Nanobody design against a HIT domain protein from Actinomycetota

The target is a HIT domain-containing protein from Actinomycetota, possibly one domain of a longer chain, and the binder is a nanobody (VHH). All structures and binding outcomes here are computational predictions, not measurements.

Target sequence: MHRYPQVTVRLNPKWWPGTPGNLLVVPHAHHENLFDLPLDLAEPLHRATRDAAIALKRALDCEGVSTRQHNEPAGHQDVWHYHVHVFPRYTDDGLYGSHGAWASAEEMSAMADRIRSAWPS

Starting nanobody: QVQLVESGGGLVQPGGSLRLSCAASGFTFSDYDMNWYRQVPGQGLEWVTSILSSGSEKYADSVKGRFTVSRDNPKSTVSLQMNSLKPEDTGVYYCMALNVELDFEEHWGQGTQVTVSS

The site combines the target's strand residues R10, L24 and V26 with several loops, which contribute E32, W102 and a stretch from P73 to H83. Numbering is sequential along each chain and follows no antibody scheme.

In the starting model, the nanobody's framework residues Y37, W47 and W108 meet the target's D78, the P73/D78/W80 patch and W102, respectively. CDR2 faces the target's E32 and W80, while CDR3 reaches across R10, V26, V79 and H81. This design is the first running best, and every variant is made from the running best and compared with it. Mutations always refer to the nanobody.

1. K58->T scores far below the starting design. In CDR2, K58 forms a salt bridge with the target's E32 and lies against its W80, a pairing that suits lysine's charged tip and long aliphatic stem. Threonine has neither, and the variant has no reliable docked pose. Since this is a single mutation, it points to K58 as an anchor.

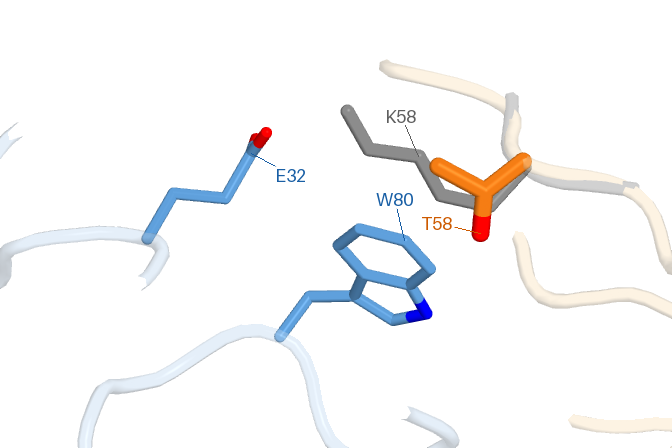
K58->T near the target's E32 and W80, laid onto the earlier pose, with the old side chain gray, the new one orange and target residues blue. In every panel, a dashed line is a polar contact in that particular model; a bond that most other predictions lack is treated as absent in the text.

2. With S50->N/K58->F, computed binding goes down sharply. S50, also in CDR2, only grazes the target's D78 and W80. Phenylalanine at 58 could in principle stack on that tryptophan, but it cannot pair with the target's E32. No convincing complex emerges, and because losing the lysine may be enough to explain this, we learn little about N50.

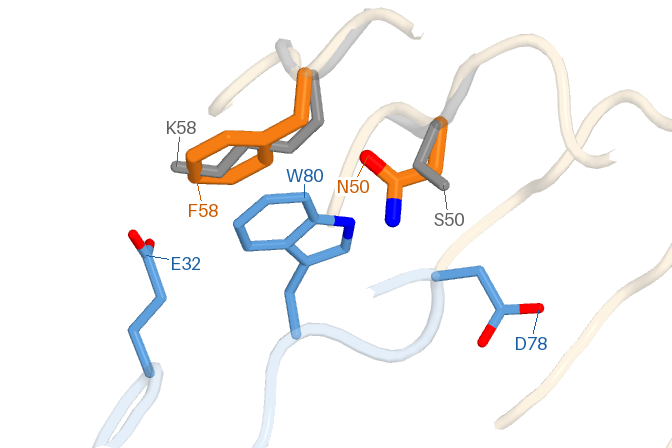
S50->N/K58->F overlaid on the earlier pose, with the target's E32, D78 and W80.

3. S50->P alone scores far below the starting design, and its placement on the target is uncertain. Serine's faint contacts with the target's D78 and W80 hardly account for so large a loss. Proline removes a backbone NH and restricts the chain, so it may distort the strand leading into CDR2.

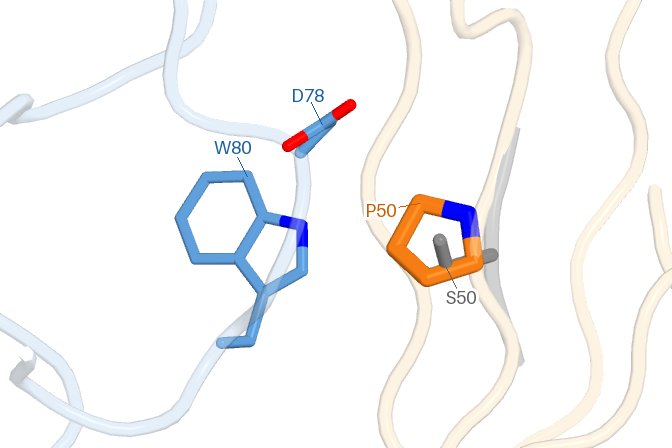
S50->P near the target's D78 and W80, placed on the earlier pose.

4. L52->F sends computed binding steeply down. The CDR2 leucine rests against the target's W80, and although phenylalanine is also hydrophobic, the model no longer settles on a pose. A rigid ring may not fit beside a tryptophan already flanked by the nanobody's W47 and K58.

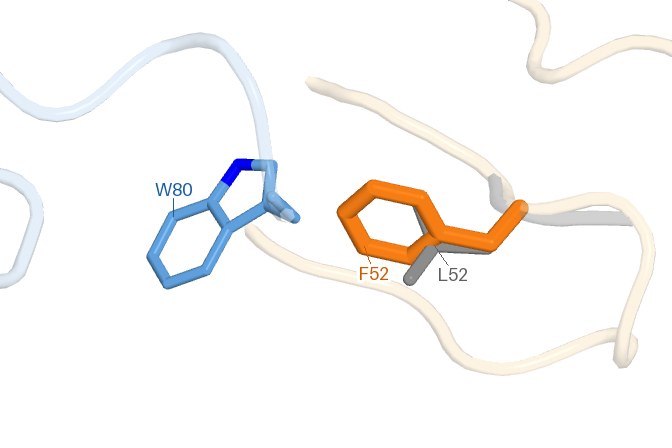
L52->F beside the target's W80, superimposed on the earlier pose.

5. F104->W/E106->M scores above the starting design. In CDR3, F104 covers the target's R10, V26, V79 and H81; tryptophan keeps R10, V26 and V79, gives up H81, and reaches L24 and H83. E106 only brushes the target's W102, whereas methionine settles against it, and the framework's L45 now meets it too. Both mutations plausibly bury more nonpolar surface, though their contributions cannot be separated. The pair is carried forward in the new running best.

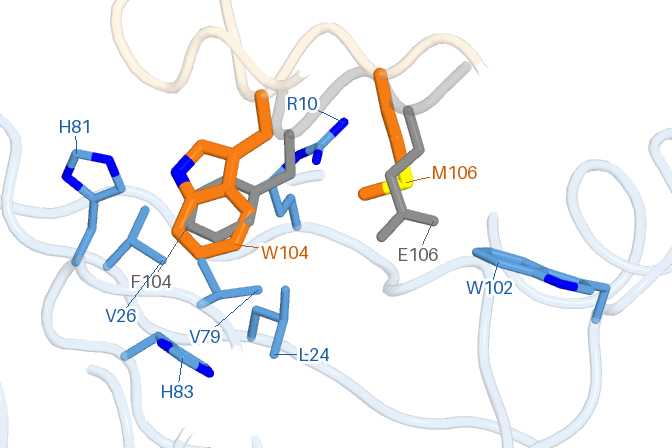
F104->W/E106->M with the target's R10, L24, V26, V79, H81, H83 and W102.

6. Computed binding goes down with L52->K/D103->T. Lysine at 52 trades leucine's contact with the target's W80 for a salt bridge to its E32. In CDR3, D103 has both a salt bridge and a backbone hydrogen bond to the target's R10, which threonine scarcely reaches. The nanobody's M106 also comes off the target's W102. The new ion pair evidently does not cover these losses, but which matters most is unresolved.

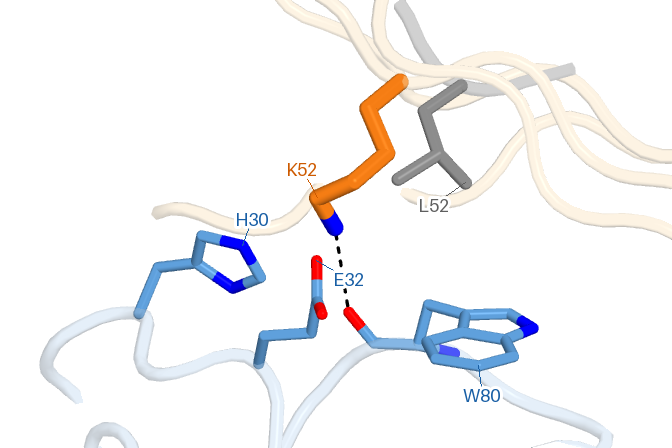
L52->K with the target's H30, E32 and W80.

7. N35->K/S50->K/V100->F scores far below the running best and yields no dependable pose. N35 in CDR1 and S50 both sit at the edge of the target's D78, while V100 in CDR3 contacts its H81. Lysines might seem good partners for an aspartate, but all three replacements are larger than the originals. Crowding is a reasonable guess, without singling out any one position.

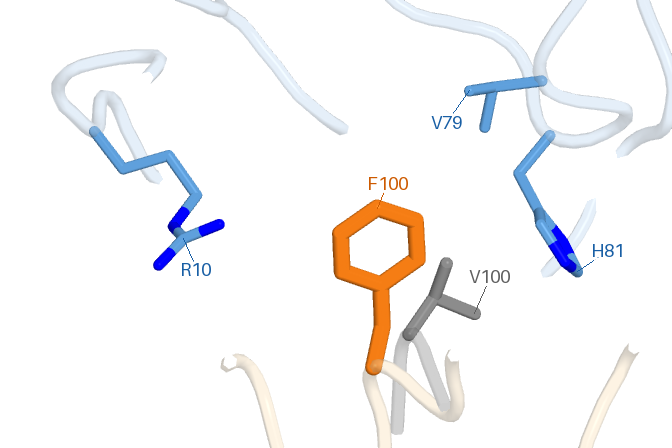
V100->F set onto the earlier pose, near the target's R10, V79 and H81.

8. S53->K raises computed binding. Neither serine nor lysine at this CDR2 position makes a persistent contact with the target, so the contacts do not explain the gain. An effect on loop shape or overall charge is possible. K53 joins the running best.

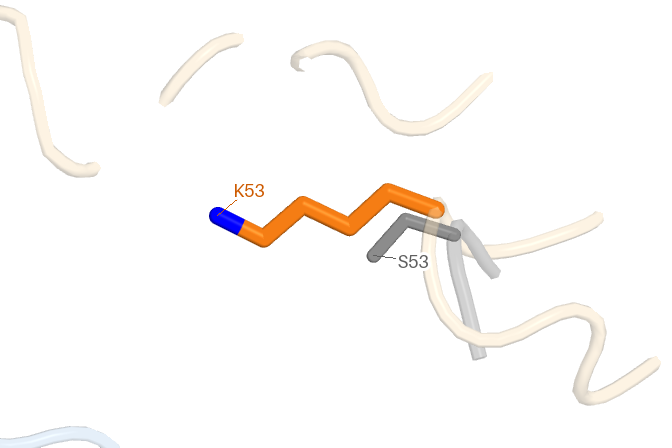
S53->K, with no target residue near enough to be drawn.

9. E57->T/L102->R scores level with the running best. Position 57 in CDR2 and position 102 in CDR3 hold no lasting contact with the target either before or after mutation. The pair shifts the charge in the same direction as K53 does, so extra positive charge is no general recipe. Neither mutation is kept from this variant.

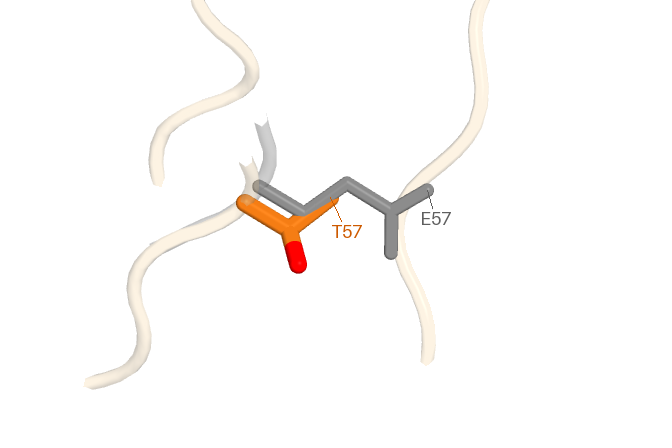
E57->T, with no target residue within drawing range.

10. For L98->Y, computed binding goes down. The CDR3 leucine sits against the target's V79; tyrosine preserves that contact and adds a hydrogen bond to the backbone of the target's W80. However, the nanobody's M106 loses its contact with the target's W102. Accommodating the ring may shift CDR3, costing more than the new bond returns.

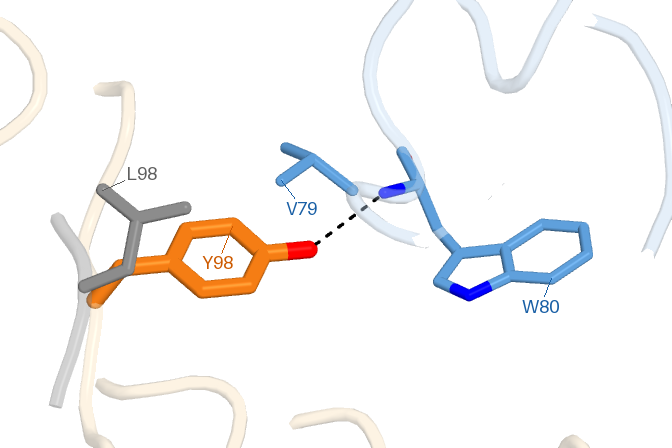
L98->Y with the target's V79 and W80.

11. K58->S/D103->L scores far below the running best, with no trustworthy binding mode. The mutations remove the charges that pair with the target's E32 and R10, and serine is too short to replace lysine's stem along the target's W80. The result agrees with the earlier K58 variants, leaving the effect of L103 unknown.

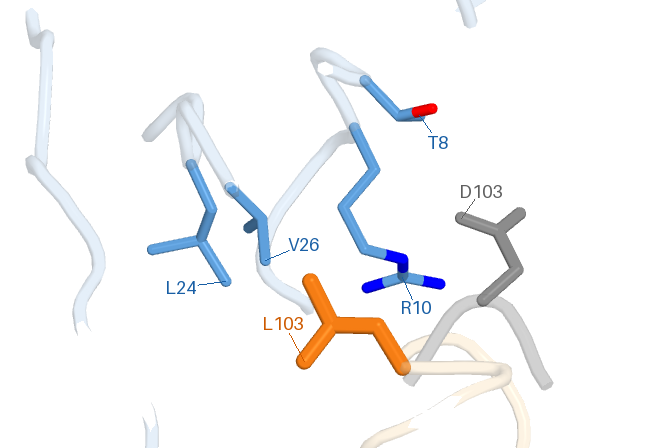
D103->L laid onto the earlier pose, with the target's T8, R10, L24 and V26.

12. Y59->R/D103->N leaves computed binding essentially unchanged, and the running best stays. Tyrosine and arginine at 59, in CDR2, both just skim the target's P73. Asparagine at 103 retains the backbone hydrogen bond to the target's R10 but loses the salt bridge. Unless R59 compensates, that ion pair contributes little.

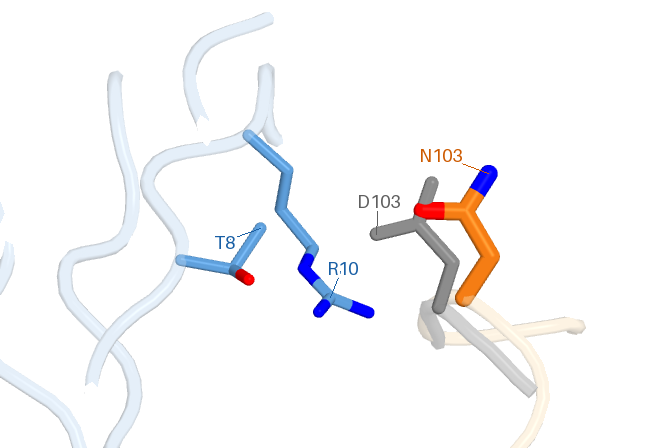
D103->N with the target's T8 and R10.

13. Y59->F/D103->S likewise scores about even with the running best and is not adopted. Phenylalanine remains on the fringe of the target's P73. Serine gives up both of aspartate's bonds to the target's R10, while the nanobody's W104 picks up the target's H81. Position 103 thus seems tolerant of small polar residues, which casts suspicion on L52->K in variant 6.

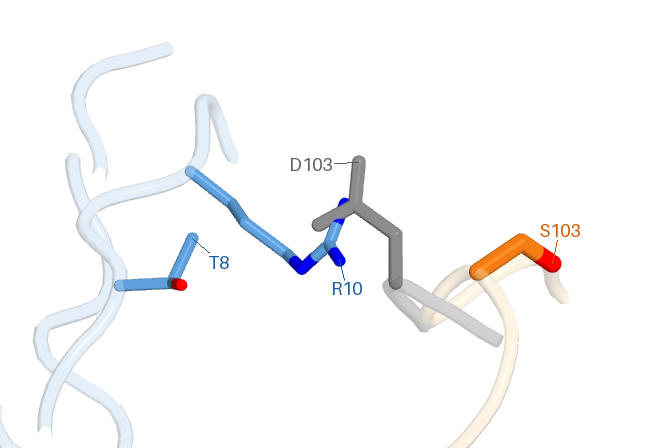
D103->S with the target's T8 and R10.

14. With L52->Y/L98->F/D103->N, computed binding goes down heavily and the pose becomes uncertain. Rings replace the leucines that contact the target's W80 and V79, and position 103 loses its charge opposite the target's R10. N103 is tolerated in variant 12, whereas a ring at either 52 or 98 lowers computed binding on its own, so the aromatics are the likelier cause.

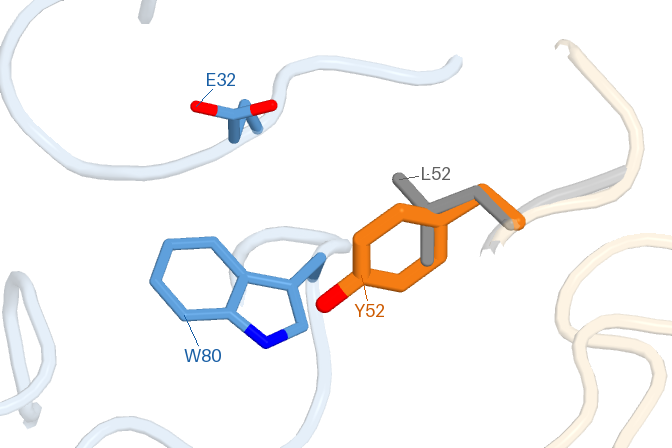
L52->Y near the target's E32 and W80, overlaid on the earlier pose.

15. D31->S/E57->T/E101->L scores above the running best. None of these acidic residues, in CDR1, CDR2 and CDR3 respectively, holds a contact with the target. S31 and T57 gain no lasting contact, and L101 only lightly touches the target's H28 and H81. Shedding negative charge or gaining a little nonpolar contact may help, but the contacts give no clear explanation and no single mutation can take the credit. All three are carried forward.

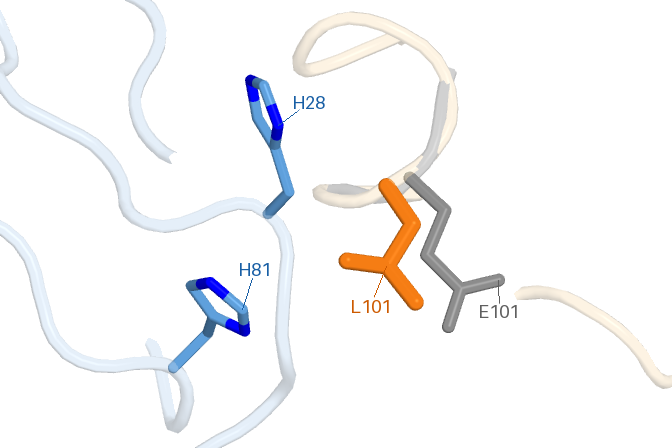
E101->L with the target's H28 and H81.

16. K58->Q/V100->L brings a large drop in computed binding, and the nanobody finds no well-defined pose. Glutamine has much of lysine's reach toward the target's W80 but no charge for its E32. Leucine adds bulk where valine meets the target's H81. Every variant lacking K58 scores far lower, so this one says little about position 100.

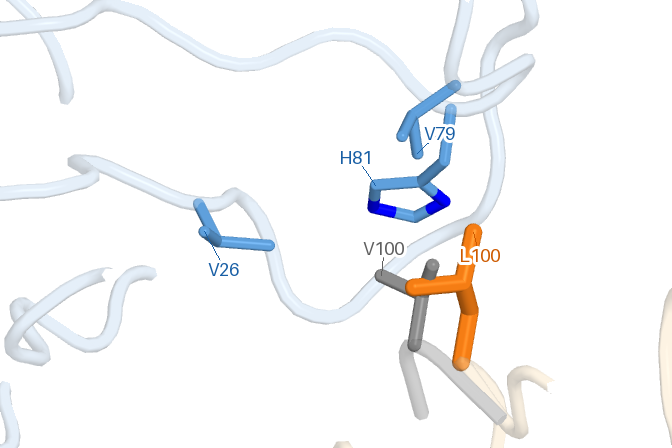
V100->L placed on the earlier pose, with the target's V26, V79 and H81.

17. L52->F/L101->R/M106->I scores far below the running best, again without a credible pose. Arginine brings a charge next to the target's H28 and H81, and branched isoleucine replaces a flexible methionine that now lies against the target's P13 and W102. Either could hurt, but F52 beside the target's W80 produces a similar collapse alone in variant 4.

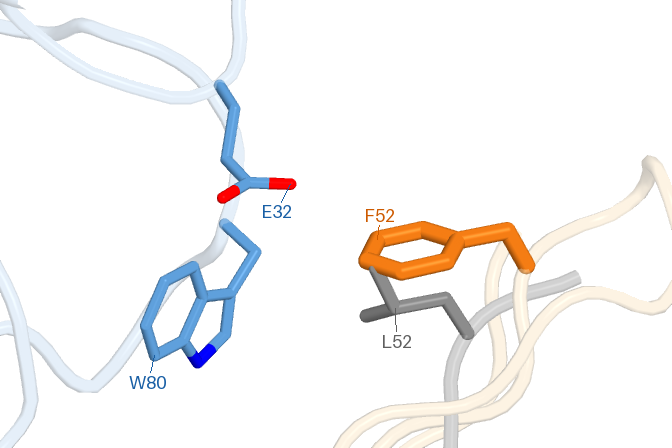
L52->F beside the target's E32 and W80.

The best design overall is variant 15, which carries D31->S/S53->K/E57->T/E101->L/F104->W/E106->M. It scores far above the start, although its predicted interface is only moderately confident.

Final nanobody: QVQLVESGGGLVQPGGSLRLSCAASGFTFSSYDMNWYRQVPGQGLEWVTSILKSGSTKYADSVKGRFTVSRDNPKSTVSLQMNSLKPEDTGVYYCMALNVLLDWEMHWGQGTQVTVSS

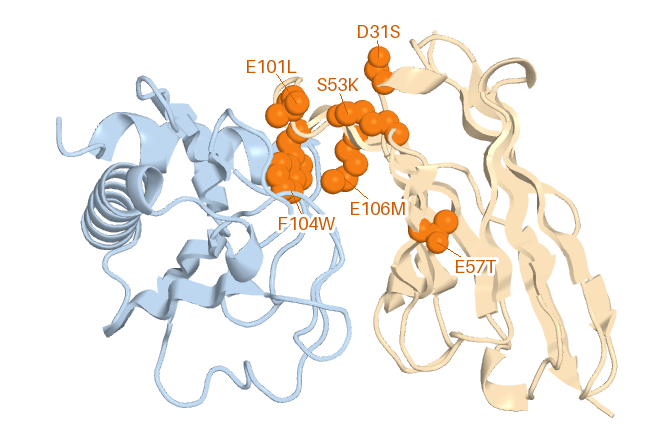
The whole final complex, with the target pale blue, the nanobody pale orange and side chains that differ from the start as orange spheres.

The predictions favor a binder that surrounds the target's D78, V79 and W80 with closely fitting side chains. On the nanobody, that means lysine at 58 to span the target's W80 and pair with E32, leucine at 52 against W80, and leucine at 98 against V79. The nanobody's Y37, which hydrogen-bonds to the target's D78, and its W47 and W108 complete the interface but are never varied. Its V100, against the target's H81, is replaced only alongside other suspect mutations.

In CDR3, the predictions favor tryptophan at 104 over the target's R10, L24, V26, V79 and H83, together with methionine at 106 against the target's P13 and W102. The nanobody's position 103 appears to accept aspartate, asparagine or serine, and its position 59 seems permissive. K53 and the S31/T57/L101 set are favored for reasons the contacts leave open. The changes to avoid on the nanobody are replacing K58, putting rings at 52 or 98, putting proline or probably a larger residue at 50, and gaining a polar bond at the expense of existing hydrophobic packing.